Biochemist: A phenylalanine on one strand of our target, a GNAT family N-acetyltransferase from Alphaproteobacteria, meets two helices of this 88-residue minibinder.

The target is: MNVQPYLIGEGWIEVLDGNPTARDLFTRHYSNQHRRRGKAQPALIVGPGYKMVLITADGGAVCAWRNEKFRADGQDGVECAIYRREQGDLASRLLRTAMDLAWTRWPQTRLFTFVDPREVRPTMVKGPRGHLYPVFGYCFYQAGWRFAGTSQKRLHILECLPDRVAD

The starting binder is: QEFDEDEDKDFVELLIQLLLDEANGKMSAKEVLEKGQEALGADPNEVAHVFYSILYRYLPDDDEDDAELFAELEDAVNEMYAEFRENQ

Computed backbone of the complex, before any changes:
Amino acid sequence: MNVQPYLIGEGWIEVLDGNPTARDLFTRHYSNQHRRRGKAQPALIVGPGYKMVLITADGGAVCAWRNEKFRADGQDGVECAIYRREQGDLASRLLRTAMDLAWTRWPQTRLFTFVDPREVRPTMVKGPRGHLYPVFGYCFYQAGWRFAGTSQKRLHILECLPDRVAD
Amino acid sequence: QEFDEDEDKDFVELLIQLLLDEANGKMSAKEVLEKGQEALGADPNEVAHVFYSILYRYLPDDDEDDAELFAELEDAVNEMYAEFRENQ
Repeated sequence: MNVQPYLIGEGWIEVLDGNPTARDLFTRHYSNQHRRRGKAQPALIVGPGYKMVLITADGGAVCAWRNEKFRADGQDGVECAIYRREQGDLASRLLRTAMDLAWTRWPQTRLFTFVDPREVRPTMVKGPRGHLYPVFGYCFYQAGWRFAGTSQKRLHILECLPDRVAD
Repeated sequence: QEFDEDEDKDFVELLIQLLLDEANGKMSAKEVLEKGQEALGADPNEVAHVFYSILYRYLPDDDEDDAELFAELEDAVNEMYAEFRENQ
């Protein structure tokens, strides 16, 4: 019945997709982003394929990496399918440690994620010329990710290349 | 963490005017990118990020006239970003 989680350093524990703690975190934040759909809690948070589901020991954060062989969205690399933090270390610092784990499993790959600007509140950031502008997915930018365009569904695509974040 | 000064709103309107000028054929996609880089002090990728962010934050698309303008401005940002990507 219960499957033992892997202990991985850097504050994360790898668990099987379907771990109750990971599902609960995902559902609380997934429901907030998708509440108009009214869906029941899914049994798996990532689904089939090559993946890494991480939770913090206190259950305060979840990060899921997905490495799909075939993608309809035209993206290459390892997707951050889920990142949710309710408590623990800084969101960007936890994300950076999760990125190190993703690169341990899939070395030298592009990490990317989708951020829906219609579902998330932006962080207003002051640029080099002193003007404020909105940033969607701010914790990713603090962790060294950059804007990489938009999808056909007008999602922002954020990416982090391994050479941008020195080992 | 909203715009709370008139000068920030005036700056956003300036950036939107660049997109309008491109959409109306008064300015090329390359010129919009160059003026955006100058105004923001940012590389082309960050300029594209700011333009897309402003488009989704400030421009309504919920009636027919607003949706048409939104689509024209989105096309201008797409052309500007494509120009950058093709010249890499």

Structural biologist: That is target Phe147, which lies against binder helices 3 and 4. Residues numbered above 100 here are the target's, and every replacement is the binder's. All structures and binding effects are computed, not measured.

Biochemist: Does Arg57His help or hurt?

Structural biologist: It is predicted to help. Arg57, in helix 3, only grazes target Pro122, whereas histidine rests against both Pro122 and Pro134. A compact ring probably suits these prolines better than a long, charged chain. This mutant becomes the reference.

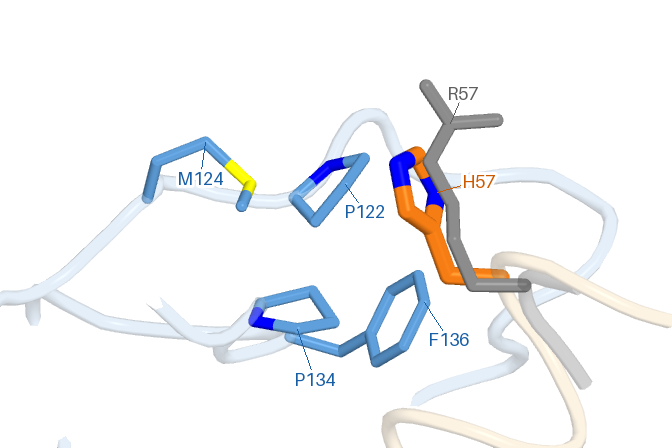
Arg57His near target Pro122 and Pro134, with the old side chain gray, the new one orange and target residues blue. The close-ups each come from a single predicted structure, whose polar contacts are dashed; the text counts only contacts that most of the models share.

Biochemist: Does Glu2Lys/Ser53Ala retain, exceed or fall short of the reference's binding?

Structural biologist: It is predicted to retain it, and the reference stays. Loop position 2 makes no lasting contact either way. In helix 3, alanine gives up serine's hydrogen bond to the target Pro134 backbone but still sits against Pro134 and Phe136, so that bond seems dispensable.

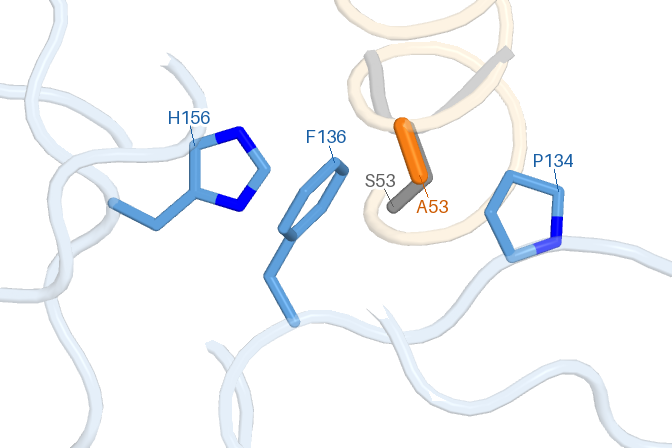
Ser53Ala beside target Pro134 and Phe136.

Biochemist: What is expected of Asp8Phe/Tyr81Met?

Structural biologist: Probably much diminished binding, with no reliable placement on the target. In the reference, loop residue Asp8 touches target Leu132, while Tyr81 in helix 4 lies against Phe147 and hydrogen-bonds to the Gly149 backbone. Methionine lacks that ring and hydroxyl, but either replacement could be responsible.

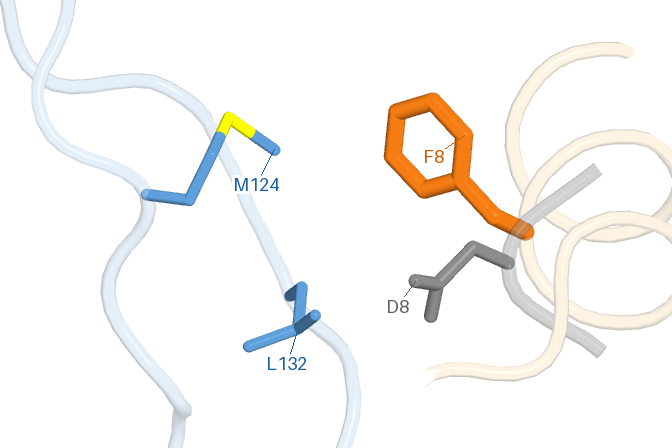
Asp8Phe near target Met124 and Leu132.

Biochemist: How should Asp8Trp/Tyr56Trp rank?

Structural biologist: Far below the reference in predicted binding, and its position is uncertain. Tyr56 in helix 3 fits among target Pro117, Phe136, Arg154 and His156. Tryptophan might crowd them, though this mutant also shares a bulky residue 8 with the previous one.

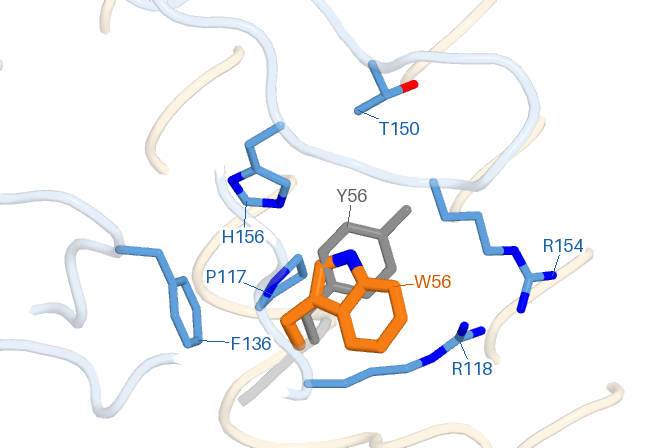
Tyr56Trp among target Pro117, Phe136, Arg154 and His156.

Biochemist: Imagine only Ser53Gly. How would affinity compare?

Structural biologist: Predicted affinity is lower. Glycine loses serine's hydrogen bond and merely brushes target Pro134, Phe136 and His156. Since alanine is tolerated without that bond, the likelier cost is lost packing or a floppier helix.

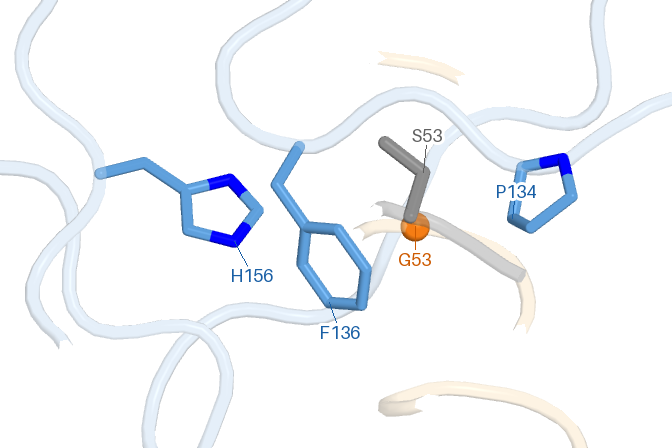
Ser53Gly near target Pro134, Phe136 and His156.

Biochemist: Briefly, what is the effect of Phe11Val?

Structural biologist: It is expected to diminish binding. Valine, in helix 1, still touches target His131, as the larger ring does. Elsewhere, despite some new contacts, binder Ser53 loses Pro134 and His57 loses Pro122, which may explain the drop.

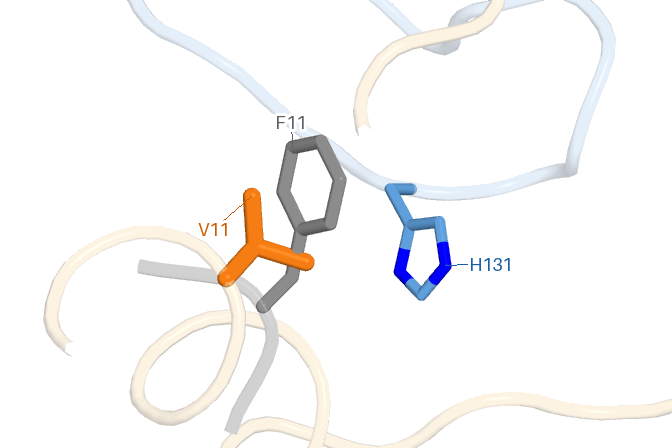
Phe11Val beside target His131.

Biochemist: Does Tyr56Thr/Tyr81Glu hurt or help?

Structural biologist: It is predicted to hurt badly, leaving no convincing complex. Both tyrosine rings disappear from the interface. Branched threonine is a poor helix former, and glutamate puts a charge beside target Phe147, but their effects cannot be separated.

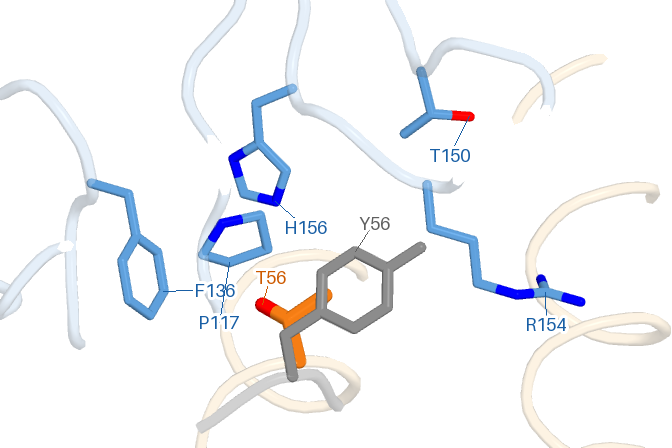
Tyr56Thr near target Pro117, Phe136, Arg154 and His156.

Biochemist: How does Asp43Asn/Asn45Phe measure up to the reference?

Structural biologist: It falls short in the prediction. Loop position 43 has no steady partner before or after. Asn45 in helix 3 hydrogen-bonds to the target Phe147 backbone, which a phenylalanine side chain cannot do, and the ring leans on Arg146 instead. Binder Glu46 and Ser53 lose hydrogen bonds too, so the loss of polar contacts is a plausible cause.

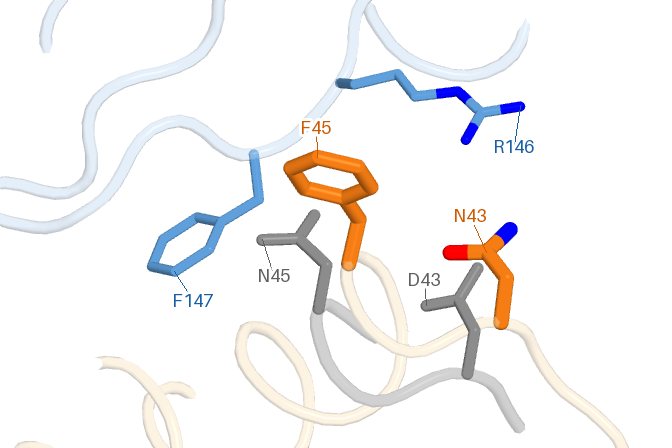
Asp43Asn/Asn45Phe with target Arg146 and Phe147.

Biochemist: What is the expected outcome of Phe11Val/Tyr56Gly?

Structural biologist: Probably improved binding, making this the new reference. Val11 keeps its contact with target His131 and adds a backbone hydrogen bond to it. Gly56 gives up tyrosine's broad contacts and only skims Pro117 and Phe136. Meanwhile binder His49 gains a hydrogen bond to His156, and Leu40 reaches Tyr133. Phe11Val alone scores as a loss, so the gain needs Gly56, perhaps because removing the ring lets helix 3 settle differently.

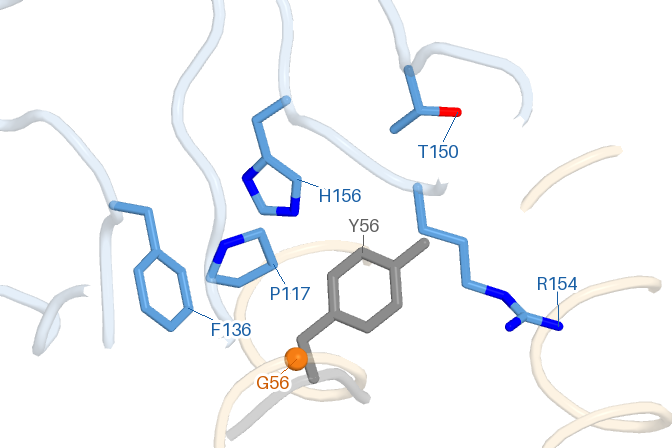
Tyr56Gly near target Pro117, Phe136, Arg154 and His156.

Biochemist: Where does Glu5Asp/Glu74Asp rank?

Structural biologist: Far below the reference in modelled binding, with no trustworthy arrangement. Loop residue Glu5 has no stable contact, but Glu74 in helix 4 forms a salt bridge with target Arg154. Aspartate keeps the charge and may lack the reach, although it is not tested alone.

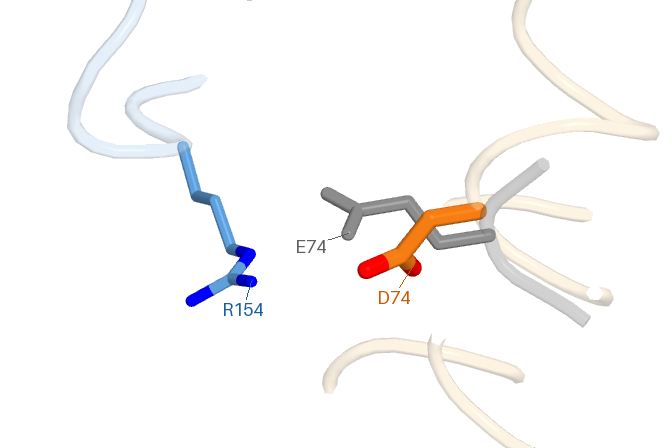
Glu74Asp near target Arg154, overlaid on the earlier design's pose.

Biochemist: Suppose the only difference is Val50Met. What happens to affinity?

Structural biologist: Predicted affinity is much lower. Both residues touch target Tyr133 from helix 3, but with methionine the binder shifts. It picks up contacts at His131 and Arg129, while Leu40 leaves Tyr133, Asn45 stops packing against Phe147, and His49 loses its bond to His156. The longer chain apparently fits this spot poorly.

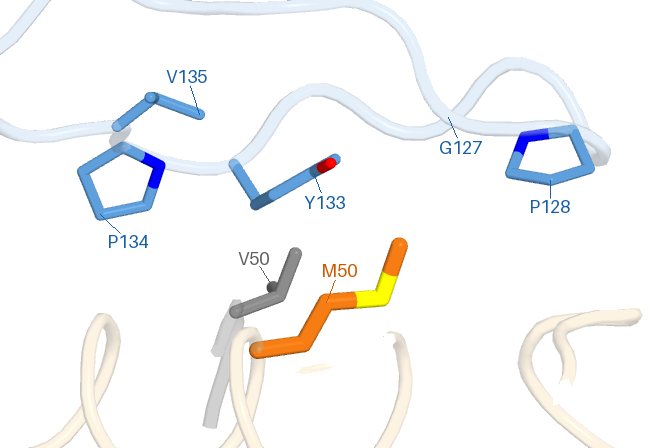
Val50Met near target Tyr133, Pro134 and Val135.

Biochemist: In short, what should Leu40Lys do?

Structural biologist: It is expected to diminish binding sharply, and no dependable pose emerges. Leu40, in helix 2, lies against target Tyr133. A charge probably suits that aromatic surface poorly, and might also unsettle the binder's fold.

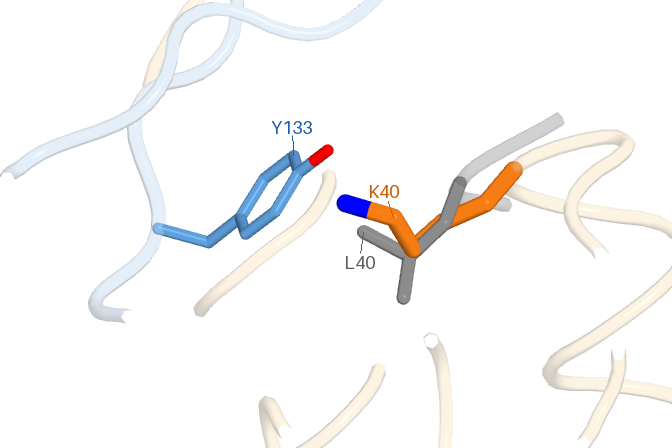
Leu40Lys beside target Tyr133, overlaid on the earlier design's pose.

Biochemist: Would Ala48Leu/Glu74Leu help or hurt?

Structural biologist: It is predicted to hurt greatly, with the binder's placement unresolved. Ala48 in helix 3 just reaches target Phe147, so leucine could crowd it. Leu74 cannot form the salt bridge to Arg154. Either could account for the result.

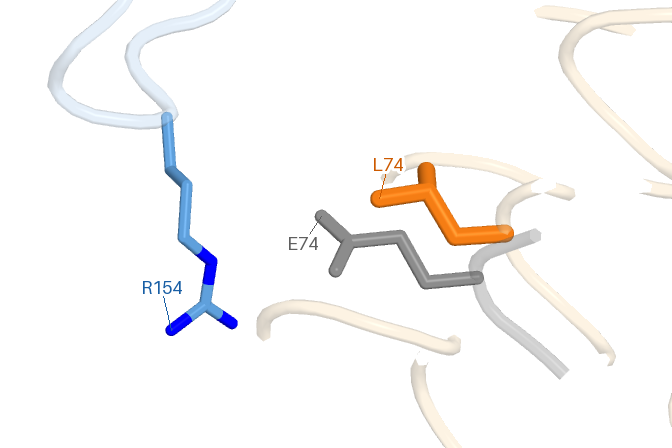
Glu74Leu beside target Arg154.

Biochemist: Does His49Tyr/Ser53Val match, exceed or fall short of the reference?

Structural biologist: It is predicted to fall far short, without a credible docking. His49 in helix 3 hydrogen-bonds to target Tyr141 and His156 and rests against Phe147, while Ser53 sits against Pro134 and Phe136. Both replacements add bulk at the center of the interface, and either may be too large.

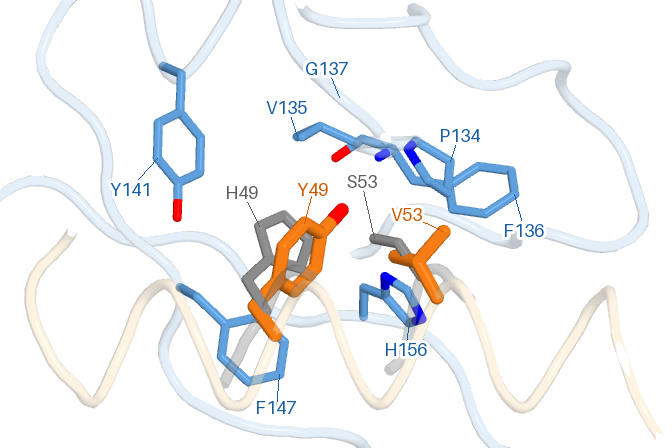
His49Tyr/Ser53Val near target Pro134, Phe136, Tyr141, Phe147 and His156, overlaid on the earlier design's pose.

Biochemist: What do you expect from Gln1Asn/Phe84Tyr?

Structural biologist: Probably improved binding, and it becomes the reference. Neither the N-terminal residue nor position 84 in helix 4 holds a contact with the target, before or after. Binder Lys9 gains a backbone hydrogen bond to His131, but the contacts do not show how either replacement helps.

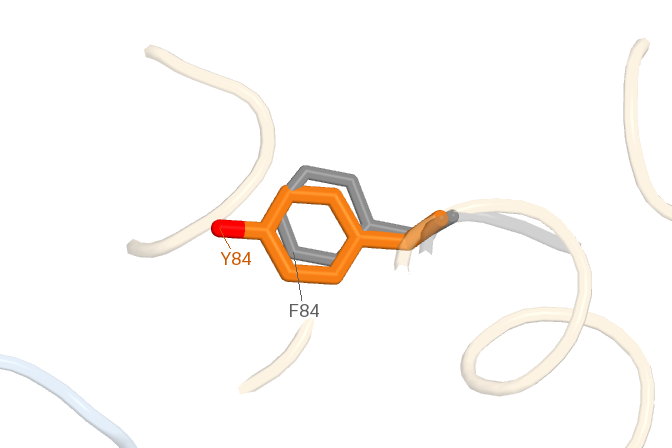
Phe84Tyr, with no target residue close enough to be drawn.

Biochemist: How should Val50Ala/Gly56Asn be ranked?

Structural biologist: Far below the reference in predicted binding. Ala50 still touches target Tyr133, though with less side chain than valine. Asn56 makes fuller contact with Pro117 and Phe136 than glycine and hydrogen-bonds to His156, yet binder Tyr81 loses its bond to the Gly149 backbone. Either replacement could be at fault, and added local contacts evidently need not improve the whole.

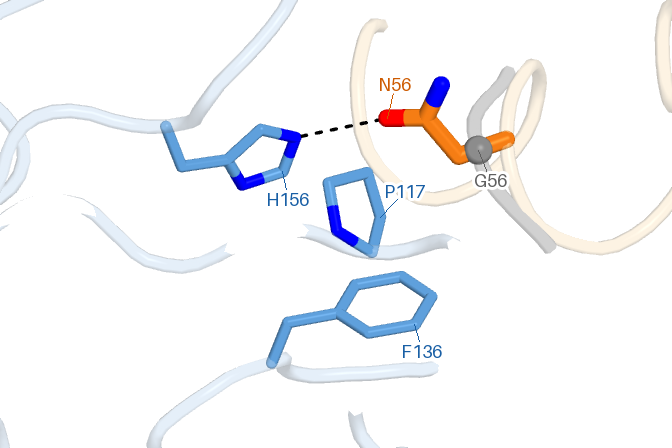
Gly56Asn near target Pro117, Phe136 and His156.

Biochemist: Which design is best overall?

Structural biologist: The one carrying Gln1Asn/Phe11Val/Tyr56Gly/Arg57His/Phe84Tyr. Its predicted binding is far better than the starting design's, and its interface is modelled with confidence.

Its sequence is: NEFDEDEDKDVVELLIQLLLDEANGKMSAKEVLEKGQEALGADPNEVAHVFYSILGHYLPDDDEDDAELFAELEDAVNEMYAEYRENQ

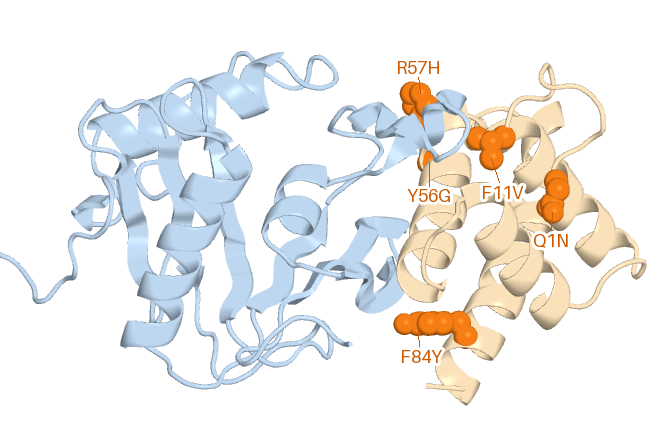
The final complex, with the target pale blue, the binder pale orange and side chains that differ from the start as orange spheres.

Biochemist: So what does this target want from a binder?

Structural biologist: The predictions favor a closely fitting helix 3. That means polar Asn45 at the target Phe147 backbone, His49 between Tyr141 and His156, a small serine or alanine at 53, and the His57 ring against Pro122 and Pro134. Target Tyr133 is best met by nonpolar Leu40 and a compact valine at 50. Glycine at 56 is favored together with Val11, which lies at His131.

In helix 4, they favor keeping Glu74 paired with target Arg154 and Tyr81 against Phe147 and Gly149, though both are only changed alongside other positions. They argue against lysine at 40, methionine at 50 and glycine at 53, and, less certainly, against added bulk at 8, 45, 48, 49 and 53.